Biochemist: The target is a bacterial PIN-family toxin from a toxin-antitoxin system: MKIVIDTNIWISYLLGSLLQDIDKKLILKEIKVVVSDEMLKELSEVSGRPKFKNIFTAKRIKELFSLLDSYAIVVLPSEKVDVCRDKKDNFLLEVALEGEADYLITGDEDILVLGSFHNTKIIRPKDFEAMLK

The starting nanobody, numbered sequentially rather than by an antibody scheme, is: QVQLQESGGGSVQAGGSLRLSCVASGSIDIVFIMDWYRQAPGKQRELVAGIDILGSTKYGDFVKGRFTISRDNAKNTVYLQMDSLKPEDTAVYYCAADILPKHAKVEDYWGHGTQVTVSS

Predicted complex (target, then binder):
Amino acid sequence: MKIVIDTNIWISYLLGSLLQDIDKKLILKEIKVVVSDEMLKELSEVSGRPKFKNIFTAKRIKELFSLLDSYAIVVLPSEKVDVCRDKKDNFLLEVALEGEADYLITGDEDILVLGSFHNTKIIRPKDFEAMLK
Amino acid sequence: QVQLQESGGGSVQAGGSLRLSCVASGSIDIVFIMDWYRQAPGKQRELVAGIDILGSTKYGDFVKGRFTISRDNAKNTVYLQMDSLKPEDTAVYYCAADILPKHAKVEDYWGHGTQVTVSS
């Protein structure tokens, strides 16, 4: 199973609120996560802001990036997608398409309204957590 | 377009109470920190209270337990309950927030302010 996780869902993971078992699933190779360098850069810029040092522990940040460095599939999107008005939403779809993801995990209603994109199903984080049980 | 809108300001006698609200609206992914600042005429803007997405709070020294900040993450709203108001609390109160919008990077946003006037 290959998935794309929206950056704000990774932020929720760092906050301790969502997907707390995802690290085990990646280590056991039960799930493969697809990312791009642009997504990793955005995640690093948000989680590493000095004003947020009391929100994100340095230990959890290092553990997440070590996990992604070790187990994530990095892709460079080659096809442009223009189904959403927002470039960020289209970019998530481009990553999912390039990585041949089975699921795109997001809370963004503008993406969720699509239901699916090619062979990628678009689902909420809590629905994905329920699937893993 | 992300916007912050304050409400709940007004006039009150010393010892009275007011409740300020600030709503963040627009295309928002995450609101990390919401703060209240105030500025009296001829003075520099100063932090009144702040609350982060985890619920951790901080207060300016002058508050001394009189004000309480809280937030409703579902409504992207921060509240400031102001009790035991003093004439020196008279100022324009500004909402500020650190927000990740859906279509941009994290930035600081500011409201237009709401006037609080405390009569002796």
């Amino acid at each position: 199973m290959k998935i794309v996780i929206d950056t704000n869902i990774w932020i929720s993971y760092l906050l301790g609120s969502l997907l707390q078992d995802i690290d085990k699933k990646l280590i056991l190779k039960e799930i493969k996560v697809v990312v791009s360098d642009e997504m990793l850069k955005e995640l690093s810029e948000v989680s590493g802001r000095p004003k947020f040092k009391n929100i994100f522990t340095a230990k959890r940040i290092k553990e997440l990036f070590s996990l992604l460095d070790s187990y994530a599939i990095v892709v460079l999107p080659s096809e442009k997608v223009d189904v959403c008005r927002d470039k960020k939403d289209n970019f998530l779809l481009e990553v999912a398409l390039e990585g041949e993801a089975d699921y795109l995990i997001t809370g963004d209603e503008d993406i969720l309204v699509l239901g699916s994109f090619h062979n990628t199903k678009i689902i909420r984080p809590k629905d994905f957590e329920a699937m893993l049980k | 377009q992300v916007q912050l809108q304050e409400s709940g300001g007004g006039s009150v006698q010393a010892g009275g109470s007011l409740r300020l609200s600030c709503v963040a609206s627009g295309s928002i992914d995450i609101v990390f920190i919401m703060d209240w600042y105030r500025q009296a005429p001829g003075k520099q803007r100063e932090l009144v209270a702040g609350i982060d997405i985890l619920g951790s709070t901080k207060y300016g020294d002058f508050v001394k337990g009189r004000f309480t900040i809280s937030r409703d993450n579902a409504k992207n709203t921060v509240y400031l309950q102001m009790d035991s108001l003093k004439p020196e609390d008279t100022a324009v109160y500004y909402c500020a927030a650190d927000i990740l919008p859906k279509h941009a990077k994290v930035e600081d946003y500011w409201g237009h302010g709401t006037q609080v006037t405390v009569s002796s």

How does it sit?

Structural biologist: All structures and outcomes here are computational predictions, untested by experiment. CDR1 and CDR2 cover a hydrophobic patch formed by target Ile11, Leu15, Val46, Phe52, Ile55 and Phe56. CDR3 shares that patch and reaches charged target residues, including Lys51, Asp86 and Asp108.

Biochemist: The parent is always the best design so far. In CDR1, Ile30 rests against target Ile11. What does p.Ile30Arg do?

Structural biologist: It underperforms badly in silico, with no reliable binding mode. A long, charged side chain probably suits this greasy surface poorly.

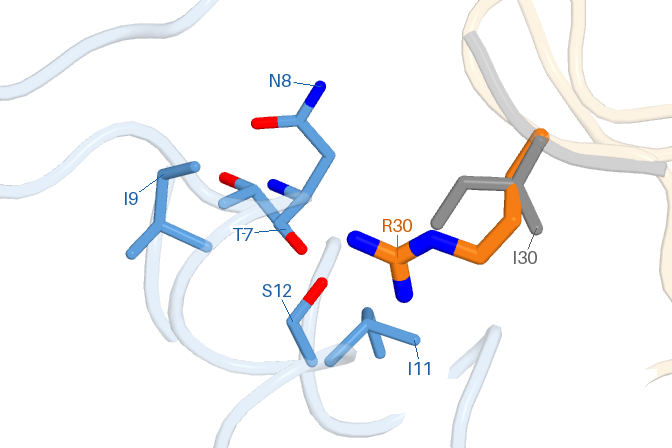
Binder p.Ile30Arg overlaid on the parent's pose near target Asn8 and Ile11, with the old side chain gray, the new one orange and target residues blue. Each close-up shows one of several predicted models, with close polar atoms joined by dashes; the text counts only contacts that most of the models share.

Biochemist: And p.Leu54Phe/p.Leu100Phe? Leu54 in CDR2 touches target Ile55, while Leu100 in CDR3 has no consistent partner.

Structural biologist: Predicted binding is weaker. Phe54 adds target Leu15 and Phe100 meets target Asn8, so the contacts don't explain the loss.

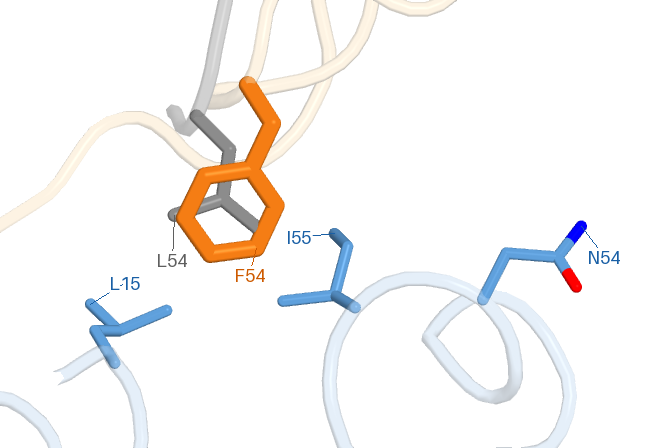
Binder p.Leu54Phe beside target Leu15, Asn54 and Ile55.

Biochemist: Lys102 in CDR3 forms a salt bridge with target Asp108. What about p.Lys102Trp?

Structural biologist: It is predicted to be harmless but no better, so the parent stays. Trp102 lies against target Asn8, Ile9, Gly107 and Asp108, and binder Leu100 and Pro101 also engage Asn8. New packing may offset the lost charge pair.

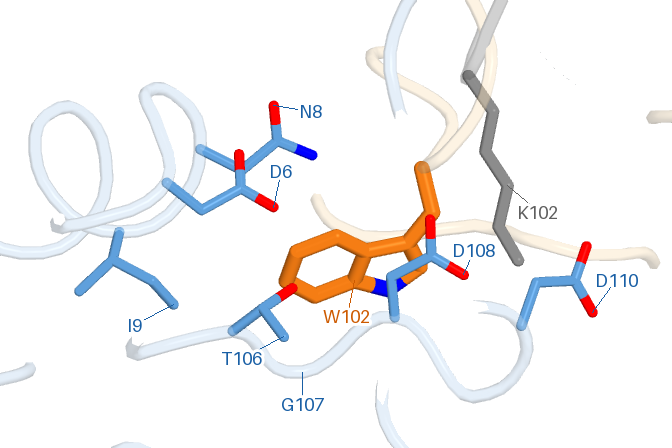
Binder p.Lys102Trp near target Asn8, Ile9, Gly107 and Asp108.

Biochemist: Phe32 in CDR1 nestles among target Ile11, Val46, Phe52, Ile55 and Phe56, while Pro101 in CDR3 makes no lasting contact. How does p.Phe32Trp/p.Pro101Asn fare?

Structural biologist: It is computed to be very unfavorable, and no dependable complex emerges. Either replacement could be responsible.

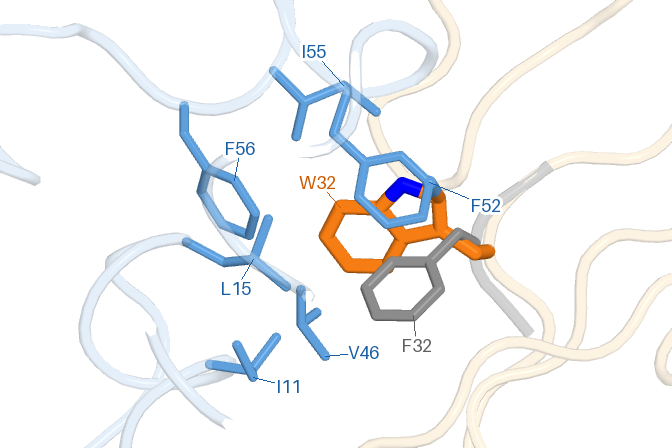
Binder p.Phe32Trp among target Ile11, Val46, Phe52, Ile55 and Phe56.

Biochemist: Take p.Leu54Tyr/p.Thr57Ala in CDR2. Leu54 leans on target Ile55, and Thr57 has no regular partner.

Structural biologist: Predicted binding is much weaker. The nanobody's placement becomes uncertain, leaving no contacts to explain why.

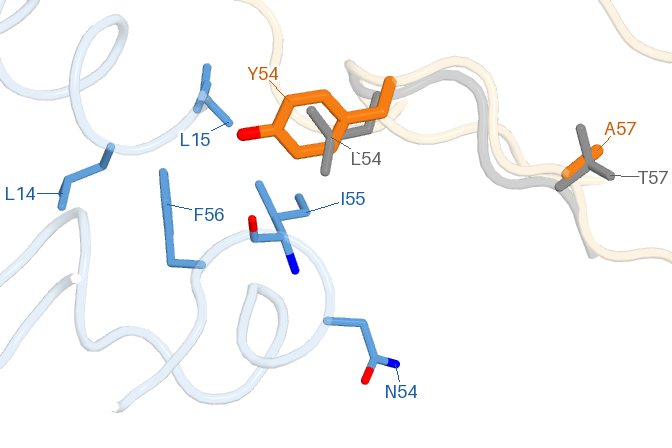
Binder p.Leu54Tyr/p.Thr57Ala overlaid on the parent's pose near target Leu15, Asn54 and Ile55.

Biochemist: What about p.Phe32Trp alone, within the target's hydrophobic patch?

Structural biologist: That is predicted to be severely harmful, again without a trustworthy pose. The larger indole probably overfills the space that phenylalanine occupies.

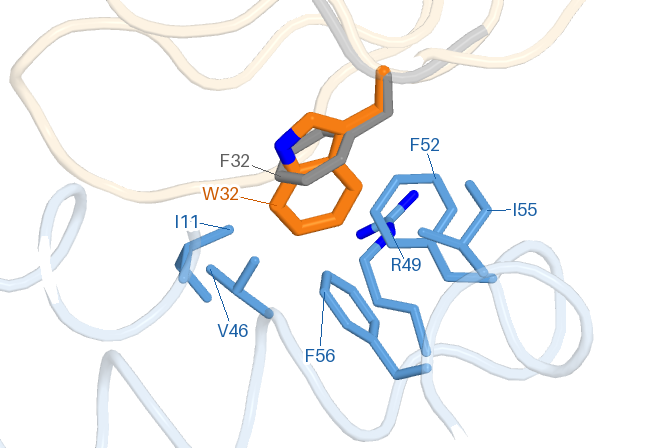
Binder p.Phe32Trp overlaid on the parent's pose among target Ile11, Val46, Phe52 and Phe56.

Biochemist: In CDR3, Asp98 pairs with target Lys51 and touches Phe52, while Lys102 pairs with target Asp108. And p.Asp98Val/p.Lys102Pro?

Structural biologist: The variant underperforms in silico. Val98 keeps only target Phe52, and Pro102 grazes target Asn8. Binder His103 gains hydrogen bonds, but these apparently cannot offset the lost salt bridges and reduced CDR1 packing.

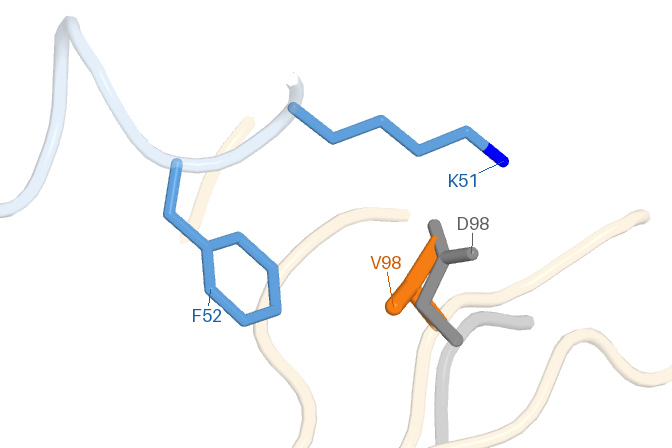
Binder p.Asp98Val beside target Lys51 and Phe52.

Biochemist: Asp35 in CDR1 only brushes target Lys51. What happens with p.Asp35Leu?

Structural biologist: Predicted binding is far weaker, with no settled pose. So light a contact hardly explains that, though the aspartate may complement the nearby positive charge or support the nanobody's loops.

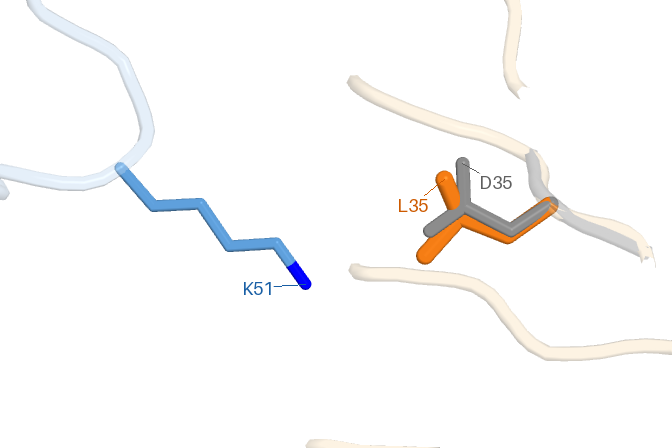
Binder p.Asp35Leu overlaid on the parent's pose near target Lys51.

Biochemist: Consider p.Ala104Gly/p.Asp108Glu in CDR3. Ala104 has no stable partner, and the binder's own Asp108 skims target Arg49 and Lys51.

Structural biologist: This outperforms the parent in silico and replaces it. Glu108 forms a salt bridge with target Lys51, Gly104 brushes target Asp86 and Lys88, and binder His103 hydrogen-bonds to target Asp110. Glutamate's longer reach plausibly helps, although the replacements aren't separated here.

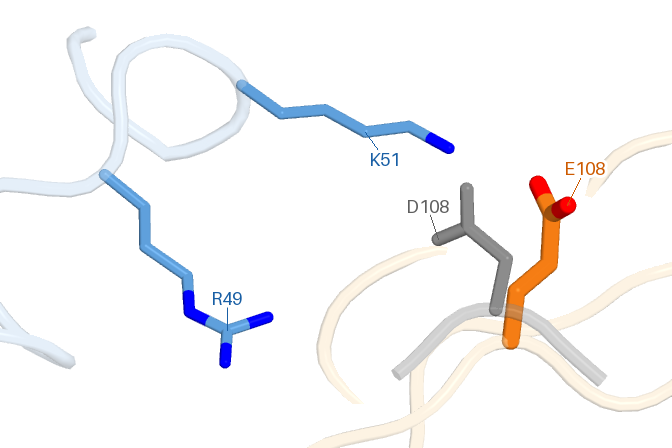
Binder p.Asp108Glu near target Arg49 and Lys51.

Biochemist: And p.Phe32Ile/p.Val106Phe? Phe32 occupies the hydrophobic patch, while Val106 in CDR3 contacts target Val46, Arg49 and Phe52.

Structural biologist: The pair is computed to be strongly unfavorable. Phe106 keeps valine's partners, but Ile32 loses target Ile11 and Ile55, and binder Asp29 approaches the like-charged target Asp6. An underfilled patch may contribute.

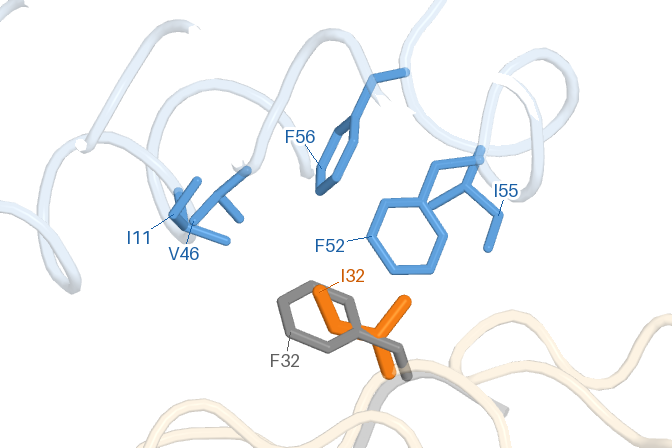
Binder p.Phe32Ile among target Ile11, Phe52, Ile55 and Phe56.

Biochemist: With Leu54 against target Ile55 and Pro101 lacking a firm partner, what does p.Leu54Tyr/p.Pro101Leu give?

Structural biologist: Predicted binding is stronger, and both replacements enter the parent. Tyr54 keeps the packing and hydrogen-bonds to the backbone of target Ile55. Leu101 makes a backbone hydrogen bond to target Asn8, perhaps because removing proline frees an amide and relaxes the loop. Either could help, and Tyr54 is evidently tolerated in this setting.

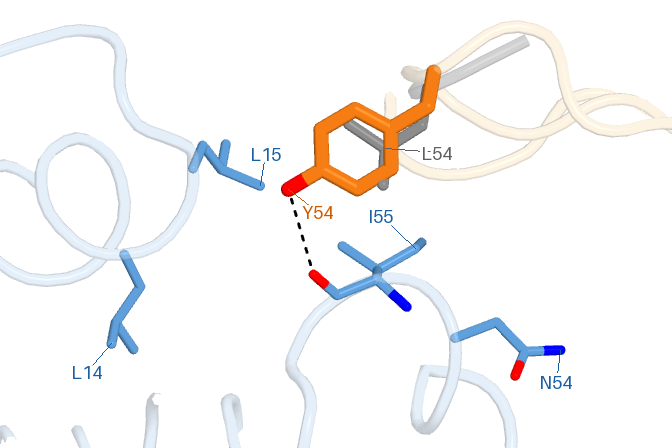
Binder p.Leu54Tyr beside target Leu15, Asn54 and Ile55.

Biochemist: What of p.Phe32Gly/p.Leu101Lys? Phe32 fills the patch, and Leu101's backbone bonds to target Asn8.

Structural biologist: It falls far below the parent in silico and finds no convincing pose. Glycine would leave a hydrophobic cavity, though the lysine may also cost something.

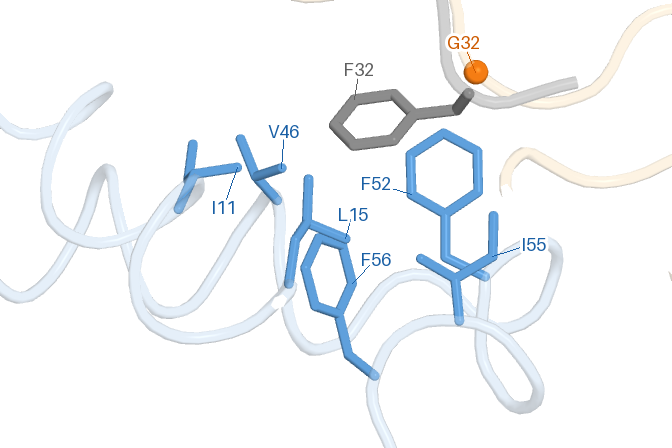
Binder p.Phe32Gly overlaid on the parent's pose among target Ile11, Val46, Phe52 and Phe56.

Biochemist: His103 in CDR3 now touches target Lys88 and Leu92 and hydrogen-bonds to Asp89, while Leu101 holds target Asn8. How about p.Leu101Gln/p.His103Glu?

Structural biologist: That is predicted to be very harmful, leaving the binding mode unresolved. Nearby target aspartates could repel Glu103, but Gln101 may share the blame.

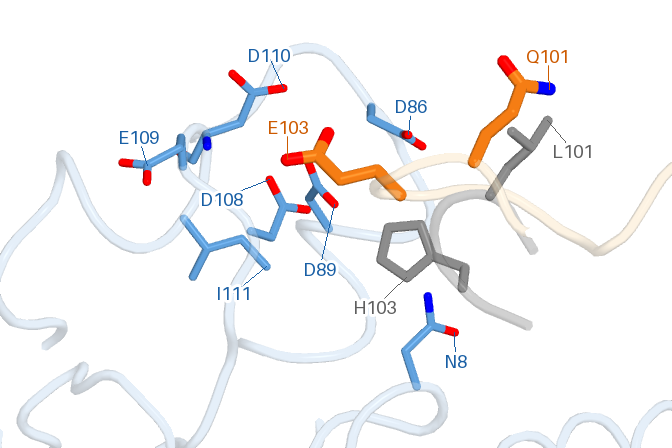
Binder p.Leu101Gln/p.His103Glu overlaid on the parent's pose near target Asn8, Asp86, Asp89 and Asp110.

Biochemist: Ile53 in CDR2 contacts target Leu15, beside Phe32's patch. What comes of p.Phe32Tyr/p.Ile53Leu?

Structural biologist: Much weaker predicted binding, with no credible arrangement. Burying a hydroxyl among nonpolar residues could be costly, as could altered branching at position 53.

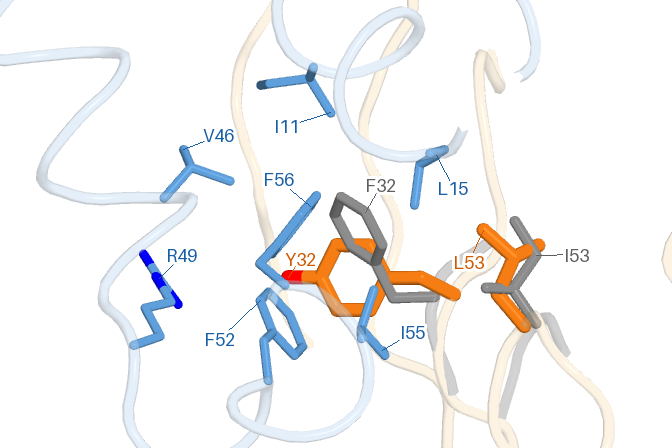
Binder p.Phe32Tyr/p.Ile53Leu overlaid on the parent's pose near target Leu15, Phe52 and Phe56.

Biochemist: And p.Phe32Trp/p.Ile53Ala, at those same hydrophobic contacts?

Structural biologist: It also underperforms heavily in silico, without a reliable pose. Shrinking residue 53 apparently fails to make room for tryptophan.

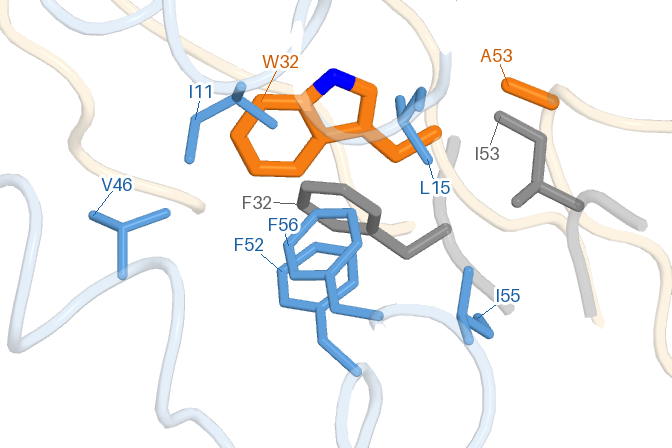
Binder p.Phe32Trp/p.Ile53Ala near target Ile11, Leu15, Phe52 and Phe56.

Biochemist: Leu100 now lies against target Asn8 and Ile11, with Ile53 still on target Leu15. What about p.Ile53Tyr/p.Leu100Thr?

Structural biologist: The combination is computed to be highly unfavorable, and its placement is uncertain. Tyrosine might crowd target Leu15, or threonine might cover target Ile11 poorly.

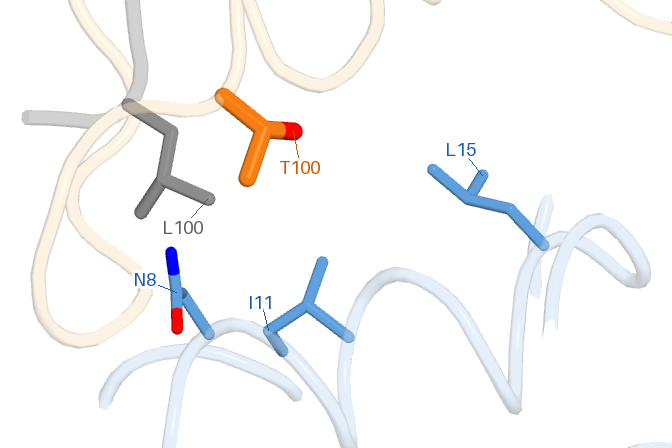
Binder p.Leu100Thr near target Asn8, Ile11 and Leu15.

Biochemist: Asp29 in CDR1 hydrogen-bonds to target Asn8, which Leu100 touches along with Ile11. How does p.Asp29Pro/p.Leu100Tyr do?

Structural biologist: Predicted binding is far weaker. Tyr100 additionally reaches target Val46, but Pro29 loses hold of the target, and binder Leu101 loses its bond to Asn8. Disrupted hydrogen bonding there may outweigh the extra packing.

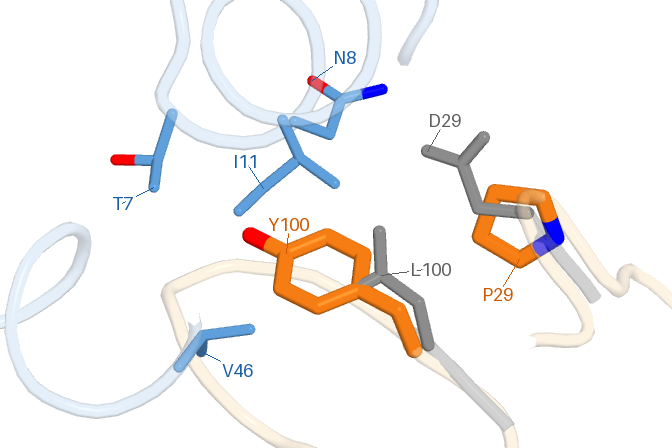
Binder p.Asp29Pro/p.Leu100Tyr near target Asn8, Ile11 and Val46.

Biochemist: Gly104 now makes a backbone hydrogen bond to target Asn8. What does the reversion p.Gly104Ala do?

Structural biologist: It is predicted to be helpful and is kept. Ala104 retains that bond and adds contact with target Thr7 and Glu42, probably filling a small gap and steadying the loop. This hints that Glu108 drove the earlier paired gain, though the loop has since changed.

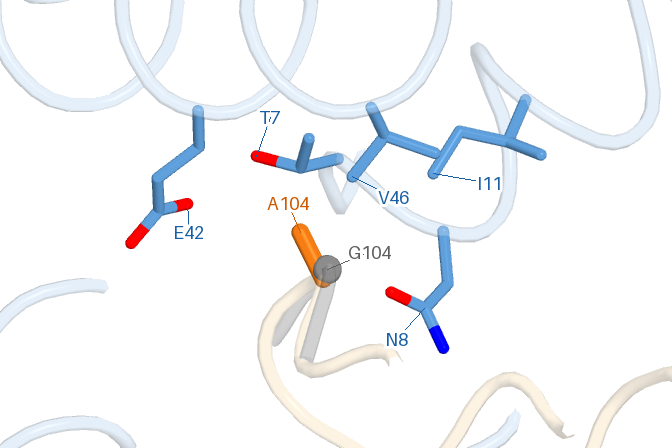
Binder p.Gly104Ala beside target Thr7, Asn8 and Glu42.

Biochemist: Which design is best overall?

Structural biologist: The one carrying p.Leu54Tyr/p.Pro101Leu/p.Asp108Glu, which far outperforms the start in silico and has a confidently modelled interface: QVQLQESGGGSVQAGGSLRLSCVASGSIDIVFIMDWYRQAPGKQRELVAGIDIYGSTKYGDFVKGRFTISRDNAKNTVYLQMDSLKPEDTAVYYCAADILLKHAKVEEYWGHGTQVTVSS

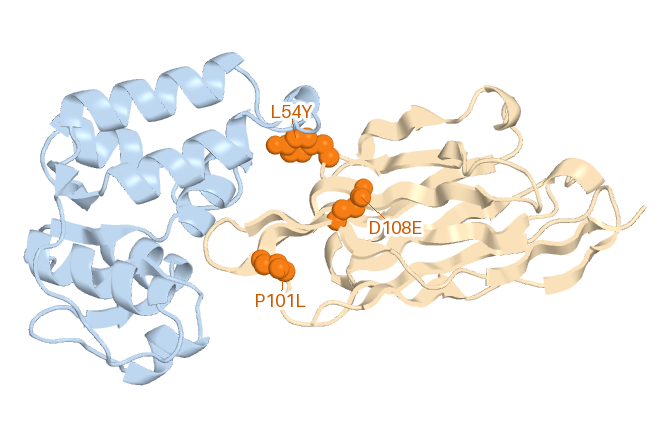
The final complex, with the target pale blue, the binder pale orange and side chains differing from the start as orange spheres.

Biochemist: What does this target want from a binder?

Structural biologist: The predictions favor Phe32 at the center of the hydrophobic patch, surrounded by aliphatic binder residues at 30, 33, 53, 100 and 106, with Tyr54 bonding to the backbone of target Ile55. They favor hydrogen bonds to target Asn8 from Asp29 and the backbones of Leu101 and Ala104, whose methyl adds packing. Binder Asp98 and Glu108 complement target Lys51, while Lys102 and His103 face the target's aspartates, although tryptophan also serves at 102.

The clearest things to avoid are arginine at 30, tryptophan at 32 and leucine in place of Asp35. Paired replacements also argue, less directly, against other side chains at 32 or 53, aromatics at 100 and an acid at 103.